The target, a colicin D immunity protein domain-containing protein from Nocardiaceae, posed a problem of mixed chemistry. Its helices and loops set exposed hydrophobic side chains beside carboxylates, so a nanobody had to cover the former without burying the latter unpaired. All structures and binding outcomes here were computed, and none was tested experimentally.

Target sequence: MTKHQISVEAMLSQYRELIEAFVQEEISADDFETNFIRIFTNDKSQMPGSEFIILENLFFDVGDYVSDPVLRDSPEDLSGEQLRERAAVTYSKLFGLE

Starting nanobody: QVQLQESGGGLVQAGGSLRLSCAASGIIISNLPMAWYRQTPGKQRERIAIIARLGSTYYVDSVKGRFTISRDDAKNTMYLQMNSLIPEDTAVYYCNLKRYDDLQAYSFWGRGTQVTVSS

Structure prediction before any mutation:
Amino acid sequence: MTKHQISVEAMLSQYRELIEAFVQEEISADDFETNFIRIFTNDKSQMPGSEFIILENLFFDVGDYVSDPVLRDSPEDLSGEQLRERAAVTYSKLFGLE
Amino acid sequence: QVQLQESGGGLVQAGGSLRLSCAASGIIISNLPMAWYRQTPGKQRERIAIIARLGSTYYVDSVKGRFTISRDDAKNTMYLQMNSLIPEDTAVYYCNLKRYDDLQAYSFWGRGTQVTVSS
Repeated sequence: MTKHQISVEAMLSQYRELIEAFVQEEISADDFETNFIRIFTNDKSQMPGSEFIILENLFFDVGDYVSDPVLRDSPEDLSGEQLRERAAVTYSKLFGLE
Repeated sequence: QVQLQESGGGLVQAGGSLRLSCAASGIIISNLPMAWYRQTPGKQRERIAIIARLGSTYYVDSVKGRFTISRDDAKNTMYLQMNSLIPEDTAVYYCNLKRYDDLQAYSFWGRGTQVTVSS
């Protein structure tokens, strides 16, 4: 593995268990939101590339998530189920047949 | 006070091109994550392109290869170059900026600009 690939794998390792747990319904969308924001905003291993942009896209999805259905009044708002669907796509793109 | 102002929308024939601008004031946009969304009436607002904090870009399949997101840090402005337009691209286009701290993400939105693609 190149030095770049080792760094990308170190970055991704911080997200794998969290995203997997959410996709498998082991944690709630609220718990996923809280933990993903904390990890993503504190991640000093972030580096430009296709893997980072996939994580950034999920960060936008998390930002569009609104927990309370009564408060879901903007046309971009995601439900918890919709967020889980987005996370499943992310998991497949980053971790695939693993 | 953070403000985002879209411009460059309008009416264009299919196959044509437009460039949208999102001028920012009250915040320096360099190295902030930004995106373009679009919405047709009665539909959910769709994110179609992202420019990440570190400069990488992402596009949904329906616009990949036709649209290009970019920004000019000197002008504090983000752009969306739209080529090979089709009637299905007709929508209001919105720019979005995320800023965050350790605990929260904050969204800022423009007011939108209408793009209409005639056949």

Numbering ran sequentially along each chain, without an antibody scheme. At the start, the nanobody's CDR2 lay by target Phe52, Ile53 and the Gln46–Gly49 loop, CDR1 covered Phe60, and CDR3 reached Thr41 and Phe59. Its framework met an acidic patch. Edits always refer to the nanobody, and each candidate was built on and compared with the best so far, the working design.

The first candidate combined Leu54Phe and Ser56Asp in CDR2. Leu54 had rested against target Gln46, Met47, Pro48 and Phe52, and Ser56 against Ile53. In silico, affinity improved greatly, and this became the working design. The new ring kept leucine's partners, while Asp56 added target Pro48 and a hydrogen bond to the Gly49 backbone. A broader hydrophobic face and a polar anchor were both plausible contributors.

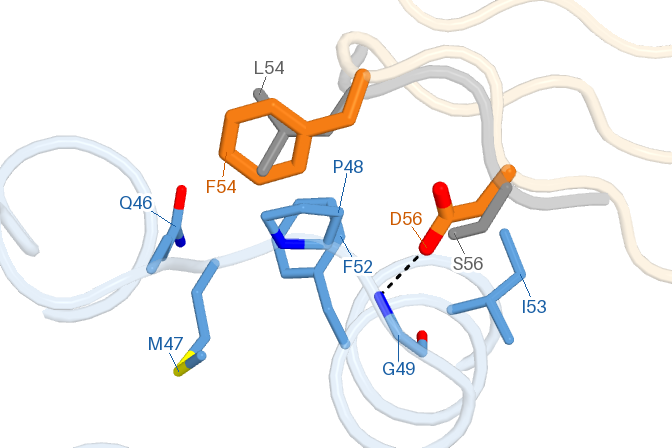
Leu54Phe and Ser56Asp beside target Gln46–Gly49, Phe52 and Ile53, with old side chains gray, new ones orange and target residues blue. These views use one predicted model apiece and draw its polar contacts as dashes; the text follows the consensus of the predictions, so the two can differ.

Next came Ile50Asn in CDR2 and Asn96Asp in CDR3. Ile50 had lain against target Asn57 and Phe60, and Asn96 had grazed Phe60. The pair reduced predicted affinity. Asn50 formed a hydrogen bond to target Asn57, but an amide and a carboxylate were probably poor company for the Phe60 ring.

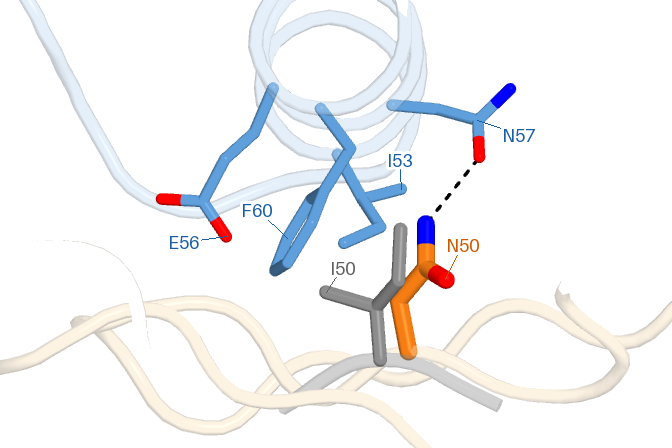
Ile50Asn with target Ile53, Glu56, Asn57 and Phe60.

Asp101Ser and Gln104Thr changed CDR3 residues that had only brushed target Thr41 and Ile37, respectively. Against the working design, the candidate was predicted to bind about the same. Neither replacement held a steady contact, suggesting that little had been at stake.

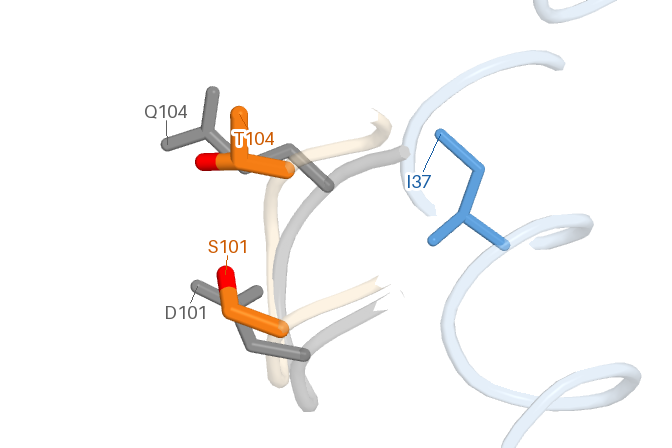
Asp101Ser and Gln104Thr near target Ile37.

Phe54Tyr, Tyr58Met, Tyr100Val and Gln104Gly came together. Phe54 had covered the target's Gln46–Pro48 stretch and Phe52, Tyr58 had contacted Ile53, Asn57 and Lys93, Tyr100 had met Thr41 and Phe59, and Gln104 had skimmed Ile37. I called the set neutral for predicted binding. Tyr54 traded target Met47 for a hydrogen bond to Gln46, Met58 and Val100 kept most of the old packing, and Gly104 made no lasting contact. Neither original tyrosine seemed indispensable.

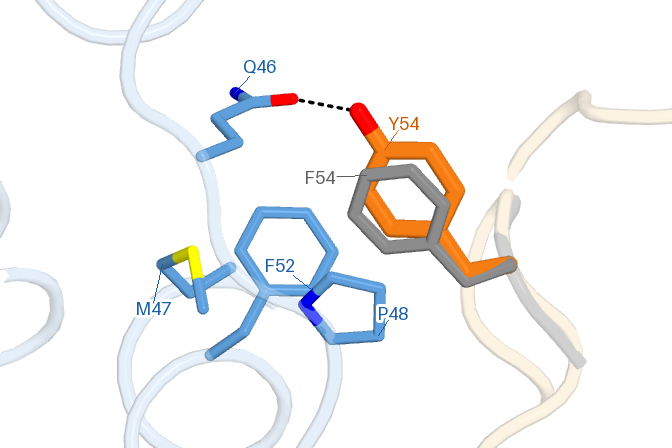
Phe54Tyr with target Gln46, Met47, Pro48 and Phe52.

Pro33Ile in CDR1 was paired with Asp101Asn. Pro33 had sat on target Glu56 and Phe60, with Asp101 at the edge of Thr41. Computed affinity declined sharply. Ile33 added target Phe59 and Asn101 stayed peripheral, but the nanobody's Ala52 lost its packing. The bulkier, branched residue may have shifted the neighboring loop.

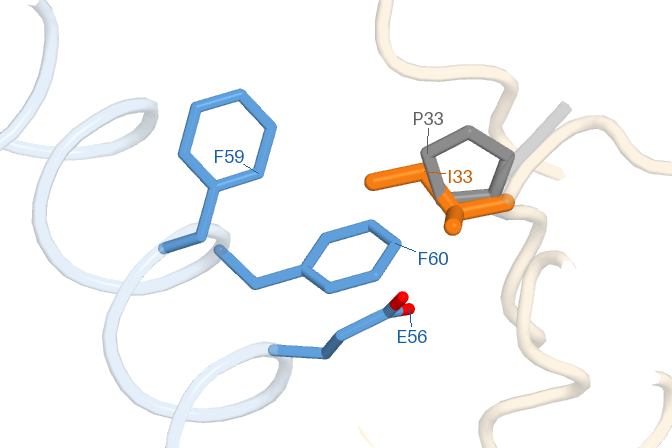
Pro33Ile with target Glu56, Phe59 and Phe60.

Phe54Asn and Asp102Thr replaced the ring lying on target Gln46–Pro48 and Phe52, and an aspartate loosely adjoining Arg38, Thr41 and Asn42. These edits lowered modelled affinity. Thr102 settled against target Asn42, but Asn54 retained only Phe52. A small amide probably could not cover the hydrophobic loop surface.

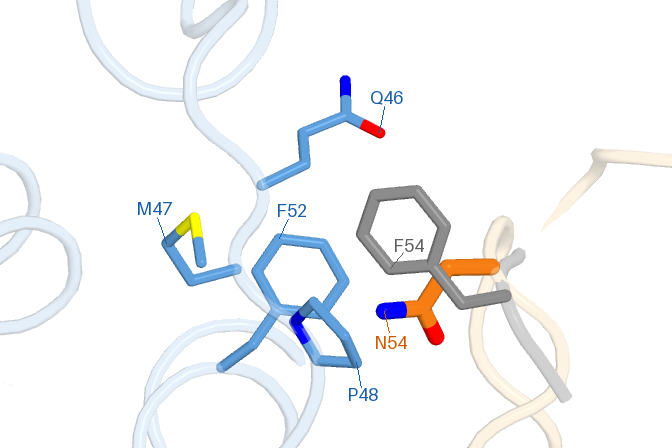
Phe54Asn with target Gln46, Met47, Pro48 and Phe52.

Ala35Pro in CDR1 accompanied Asp56Asn. Ala35 had touched target Phe60, while Asp56 had bonded to the Gly49 backbone and met Pro48 and Ile53. The candidate was expected to bind much more weakly. Pro35 still reached target Phe60, and Asn56 kept only Ile53. The lost anchor may have mattered, though proline also removes a backbone NH and could have distorted its strand.

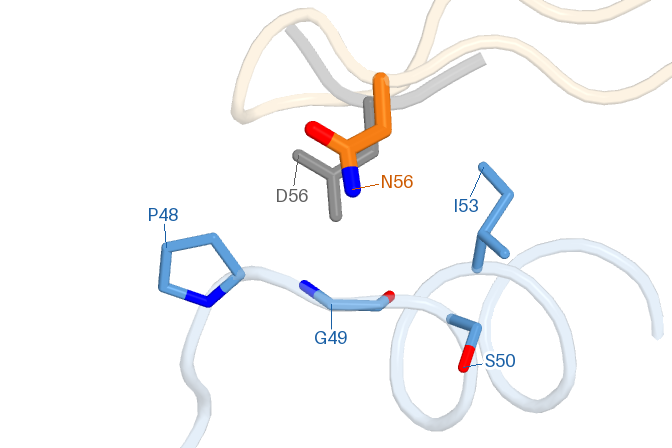
Asp56Asn with target Pro48, Gly49, Ser50 and Ile53.

Tyr58Asp and Tyr100Arg exchanged two rings for charges. Tyr58 had lain along target Ile53 and Asn57 and bonded to Lys93, while Tyr100 had covered Thr41 and Phe59. I called the pair a winner for predicted binding, and it entered the working design. Asp58 kept target Ile53 and hydrogen-bonded to Asn57. Arg100 kept both partners, added Phe40 and hydrogen-bonded to Thr41. Either new polar contact could have helped.

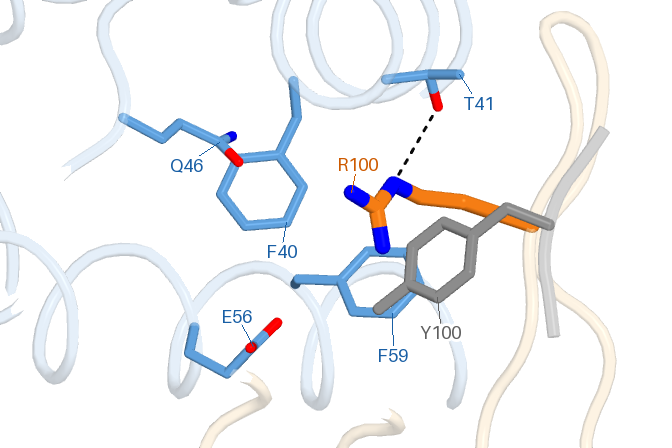
Tyr100Arg with target Phe40, Thr41, Gln46, Glu56 and Phe59.

Asp56Asn returned alongside Asp101Phe. In the updated model, Asp56 had bonded to target Gly49, and the Asp101 backbone to Thr41. In silico, affinity fell. Asn56 merely skimmed the target loop, Phe101 found no steady partner, and Arg100 lost its bond to target Thr41. Weaker anchoring of both CDRs was a likely cause.

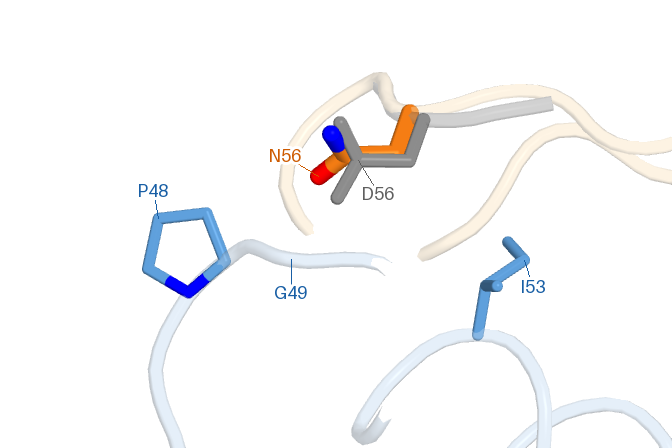
Asp56Asn with target Pro48, Gly49 and Ile53.

Asp56Trp and Arg100Phe replaced the residue bonded to target Gly49 and the one spanning Phe40, Thr41 and Phe59. The edits greatly reduced predicted affinity. Trp56 lay on target Pro48 and Gly49, and Phe100 on Thr41 and Phe59, with both hydrogen bonds gone. Since tyrosine had served at 100 earlier, I suspected the bulk at 56, without proof.

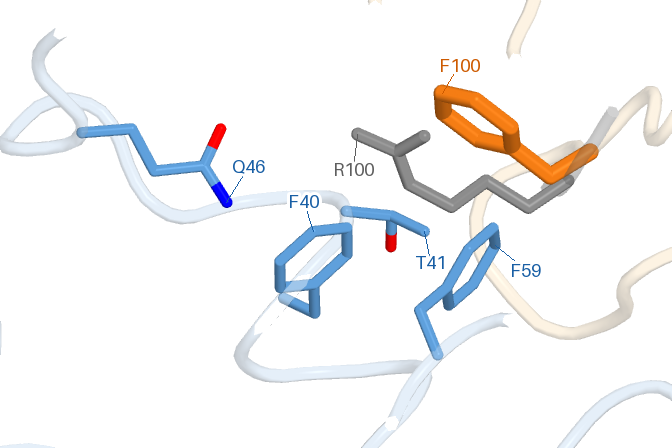
Arg100Phe with target Phe40, Thr41, Gln46 and Phe59.

The next candidate carried Ala52Ser, Arg100Thr, Asp101Ser and Ala105Met. Ala52 had touched target Phe52 and Glu56, Arg100 had met Phe40, Thr41 and Phe59, Asp101 had bonded to Thr41, and Ala105 had reached only Phe59. It was predicted to bind more tightly and became the working design. Ser52 kept only target Phe52, Thr100 only Thr41, and Ser101 nothing steady. Met105, however, spread across target Ile37, Phe59, Val62 and Gly63. A flexible nonpolar chain filling that patch was the likeliest explanation, although it was never tested alone.

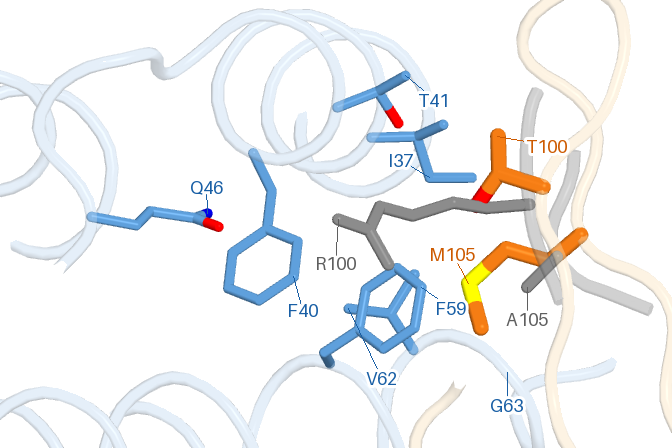
Arg100Thr and Ala105Met with target Ile37, Phe40, Thr41, Gln46, Phe59, Val62 and Gly63.

Phe54Trp and Ser107Thr enlarged the ring over target Gln46–Pro48 and Phe52, and a CDR3 residue grazing Gly63. I called them neutral for modelled binding. Both kept the same partners, so the larger ring apparently fitted without finding anything more to cover.

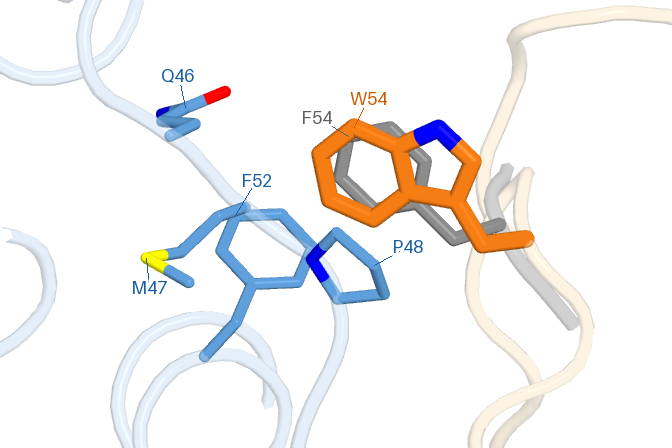
Phe54Trp with target Gln46, Met47, Pro48 and Phe52.

Phe54Ile came with Asp58Val. Phe54 had spanned target Gln46–Pro48 and Phe52, and Asp58 had touched Ile53 and bonded to Asn57. Computed affinity declined. Ile54 lost target Gln46 and Met47, and Val58 kept only Ile53. Hydrophobicity alone seemed no substitute for the ring's reach, though the missing hydrogen bond may also have counted.

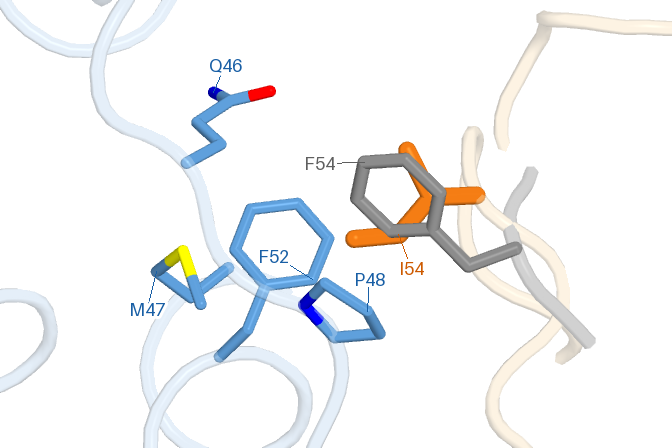
Phe54Ile with target Gln46, Met47, Pro48 and Phe52.

Phe54Ile was then combined with Asp56Val, changing the two residues that together had covered target Gln46–Gly49, Phe52 and Ile53. The pair cut predicted affinity severely. Ile54 again held only target Pro48 and Phe52, while Val56 touched Pro48 and Ile53 but lost Gly49. Two short, branched side chains probably gripped this loop poorly.

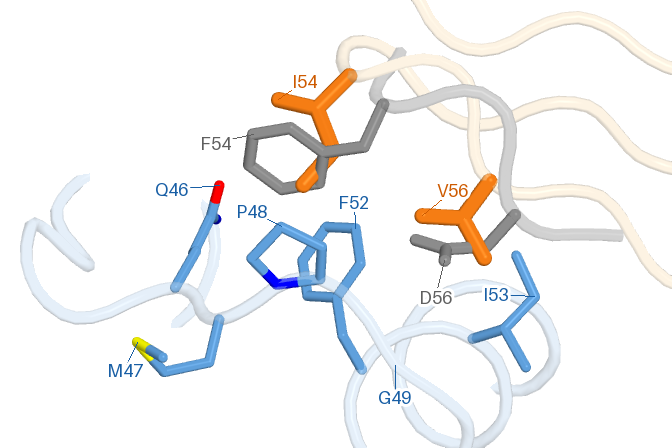
Phe54Ile and Asp56Val with target Gln46–Gly49, Phe52 and Ile53.

Ser52Leu, Arg53Ser, Phe54Trp and Asp56Gly remodelled CDR2. Ser52 had touched target Phe52, Arg53 had bonded to Gln46, Phe54 had covered Gln46–Pro48 and Phe52, and Asp56 had bonded to Gly49. The candidate was expected to bind far more weakly. Ser53 and Gly56 disengaged, Leu52 moved onto target Ile53 and Glu56, and Trp54 slid away from Gln46 and Met47. Tryptophan had been tolerated before, which pointed to crowding at 52 or the loss of both anchors.

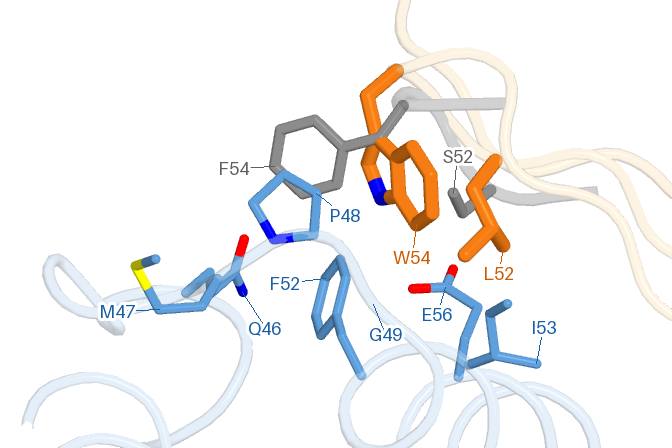
Ser52Leu and Phe54Trp with target Gln46–Gly49, Phe52, Ile53 and Glu56.

Asp56Ser was paired with Thr57Val in CDR2. Asp56 had met target Pro48 and Ile53 and bonded to Gly49, while Thr57 had brushed Ile53. I called the pair neutral for predicted binding. Ser56 kept only target Ile53 and Val57 stayed marginal, but Ser52 gained a hydrogen bond to target Glu56, perhaps compensating. The Gly49 bond thus appeared dispensable here, and the contacts did not explain why the asparagine candidates had fared worse.

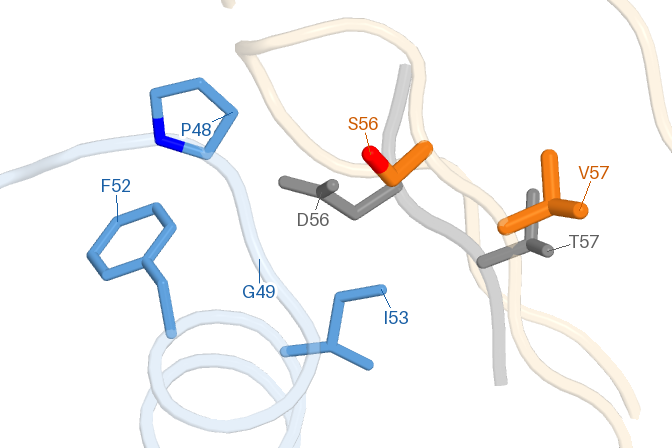
Asp56Ser and Thr57Val with target Pro48, Gly49, Phe52 and Ile53.

The best design overall carried Ala52Ser, Leu54Phe, Ser56Asp, Tyr58Asp, Tyr100Thr, Asp101Ser and Ala105Met. It was predicted to bind far better than the starting nanobody, with a confidently modelled interface.

Final nanobody: QVQLQESGGGLVQAGGSLRLSCAASGIIISNLPMAWYRQTPGKQRERIAIISRFGDTDYVDSVKGRFTISRDDAKNTMYLQMNSLIPEDTAVYYCNLKRTSDLQMYSFWGRGTQVTVSS

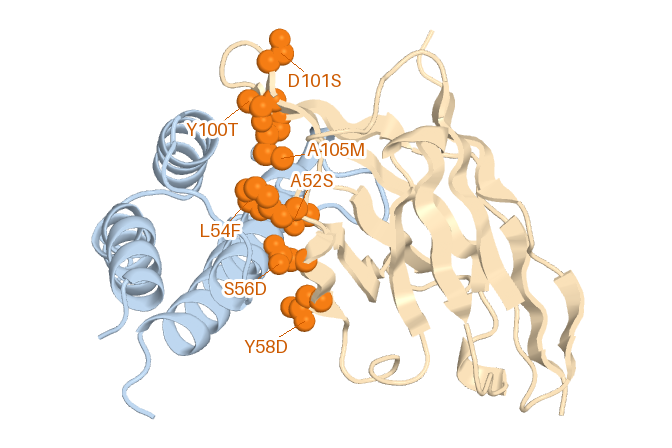
The final complex, with the target pale blue, the nanobody pale orange and side chains that differ from the start as orange spheres.

For this target, the predictions favored an aromatic ring at nanobody position 54, over target Met47, Pro48 and Phe52, and a small polar residue, aspartate or serine, at 56. They also favored methionine at 105 for the target's Ile37–Phe59–Val62 patch and aspartate at 58 beside Asn57, while position 100 accepted varied side chains. Around target Phe60, they favored retaining the nanobody's Pro33, Ala35 and Ile50. The unedited Arg45, Arg47 and Lys98 supplied salt bridges to target Glu76, Asp61 and Asp64.

Because edits always came in groups, each preference remained an inference. The predictions argued against asparagine or isoleucine at 54, against asparagine, valine or tryptophan at 56, against adding polarity beside target Phe60, and against stripping CDR2 of both hydrogen bonds to the target's Gln46–Gly49 loop.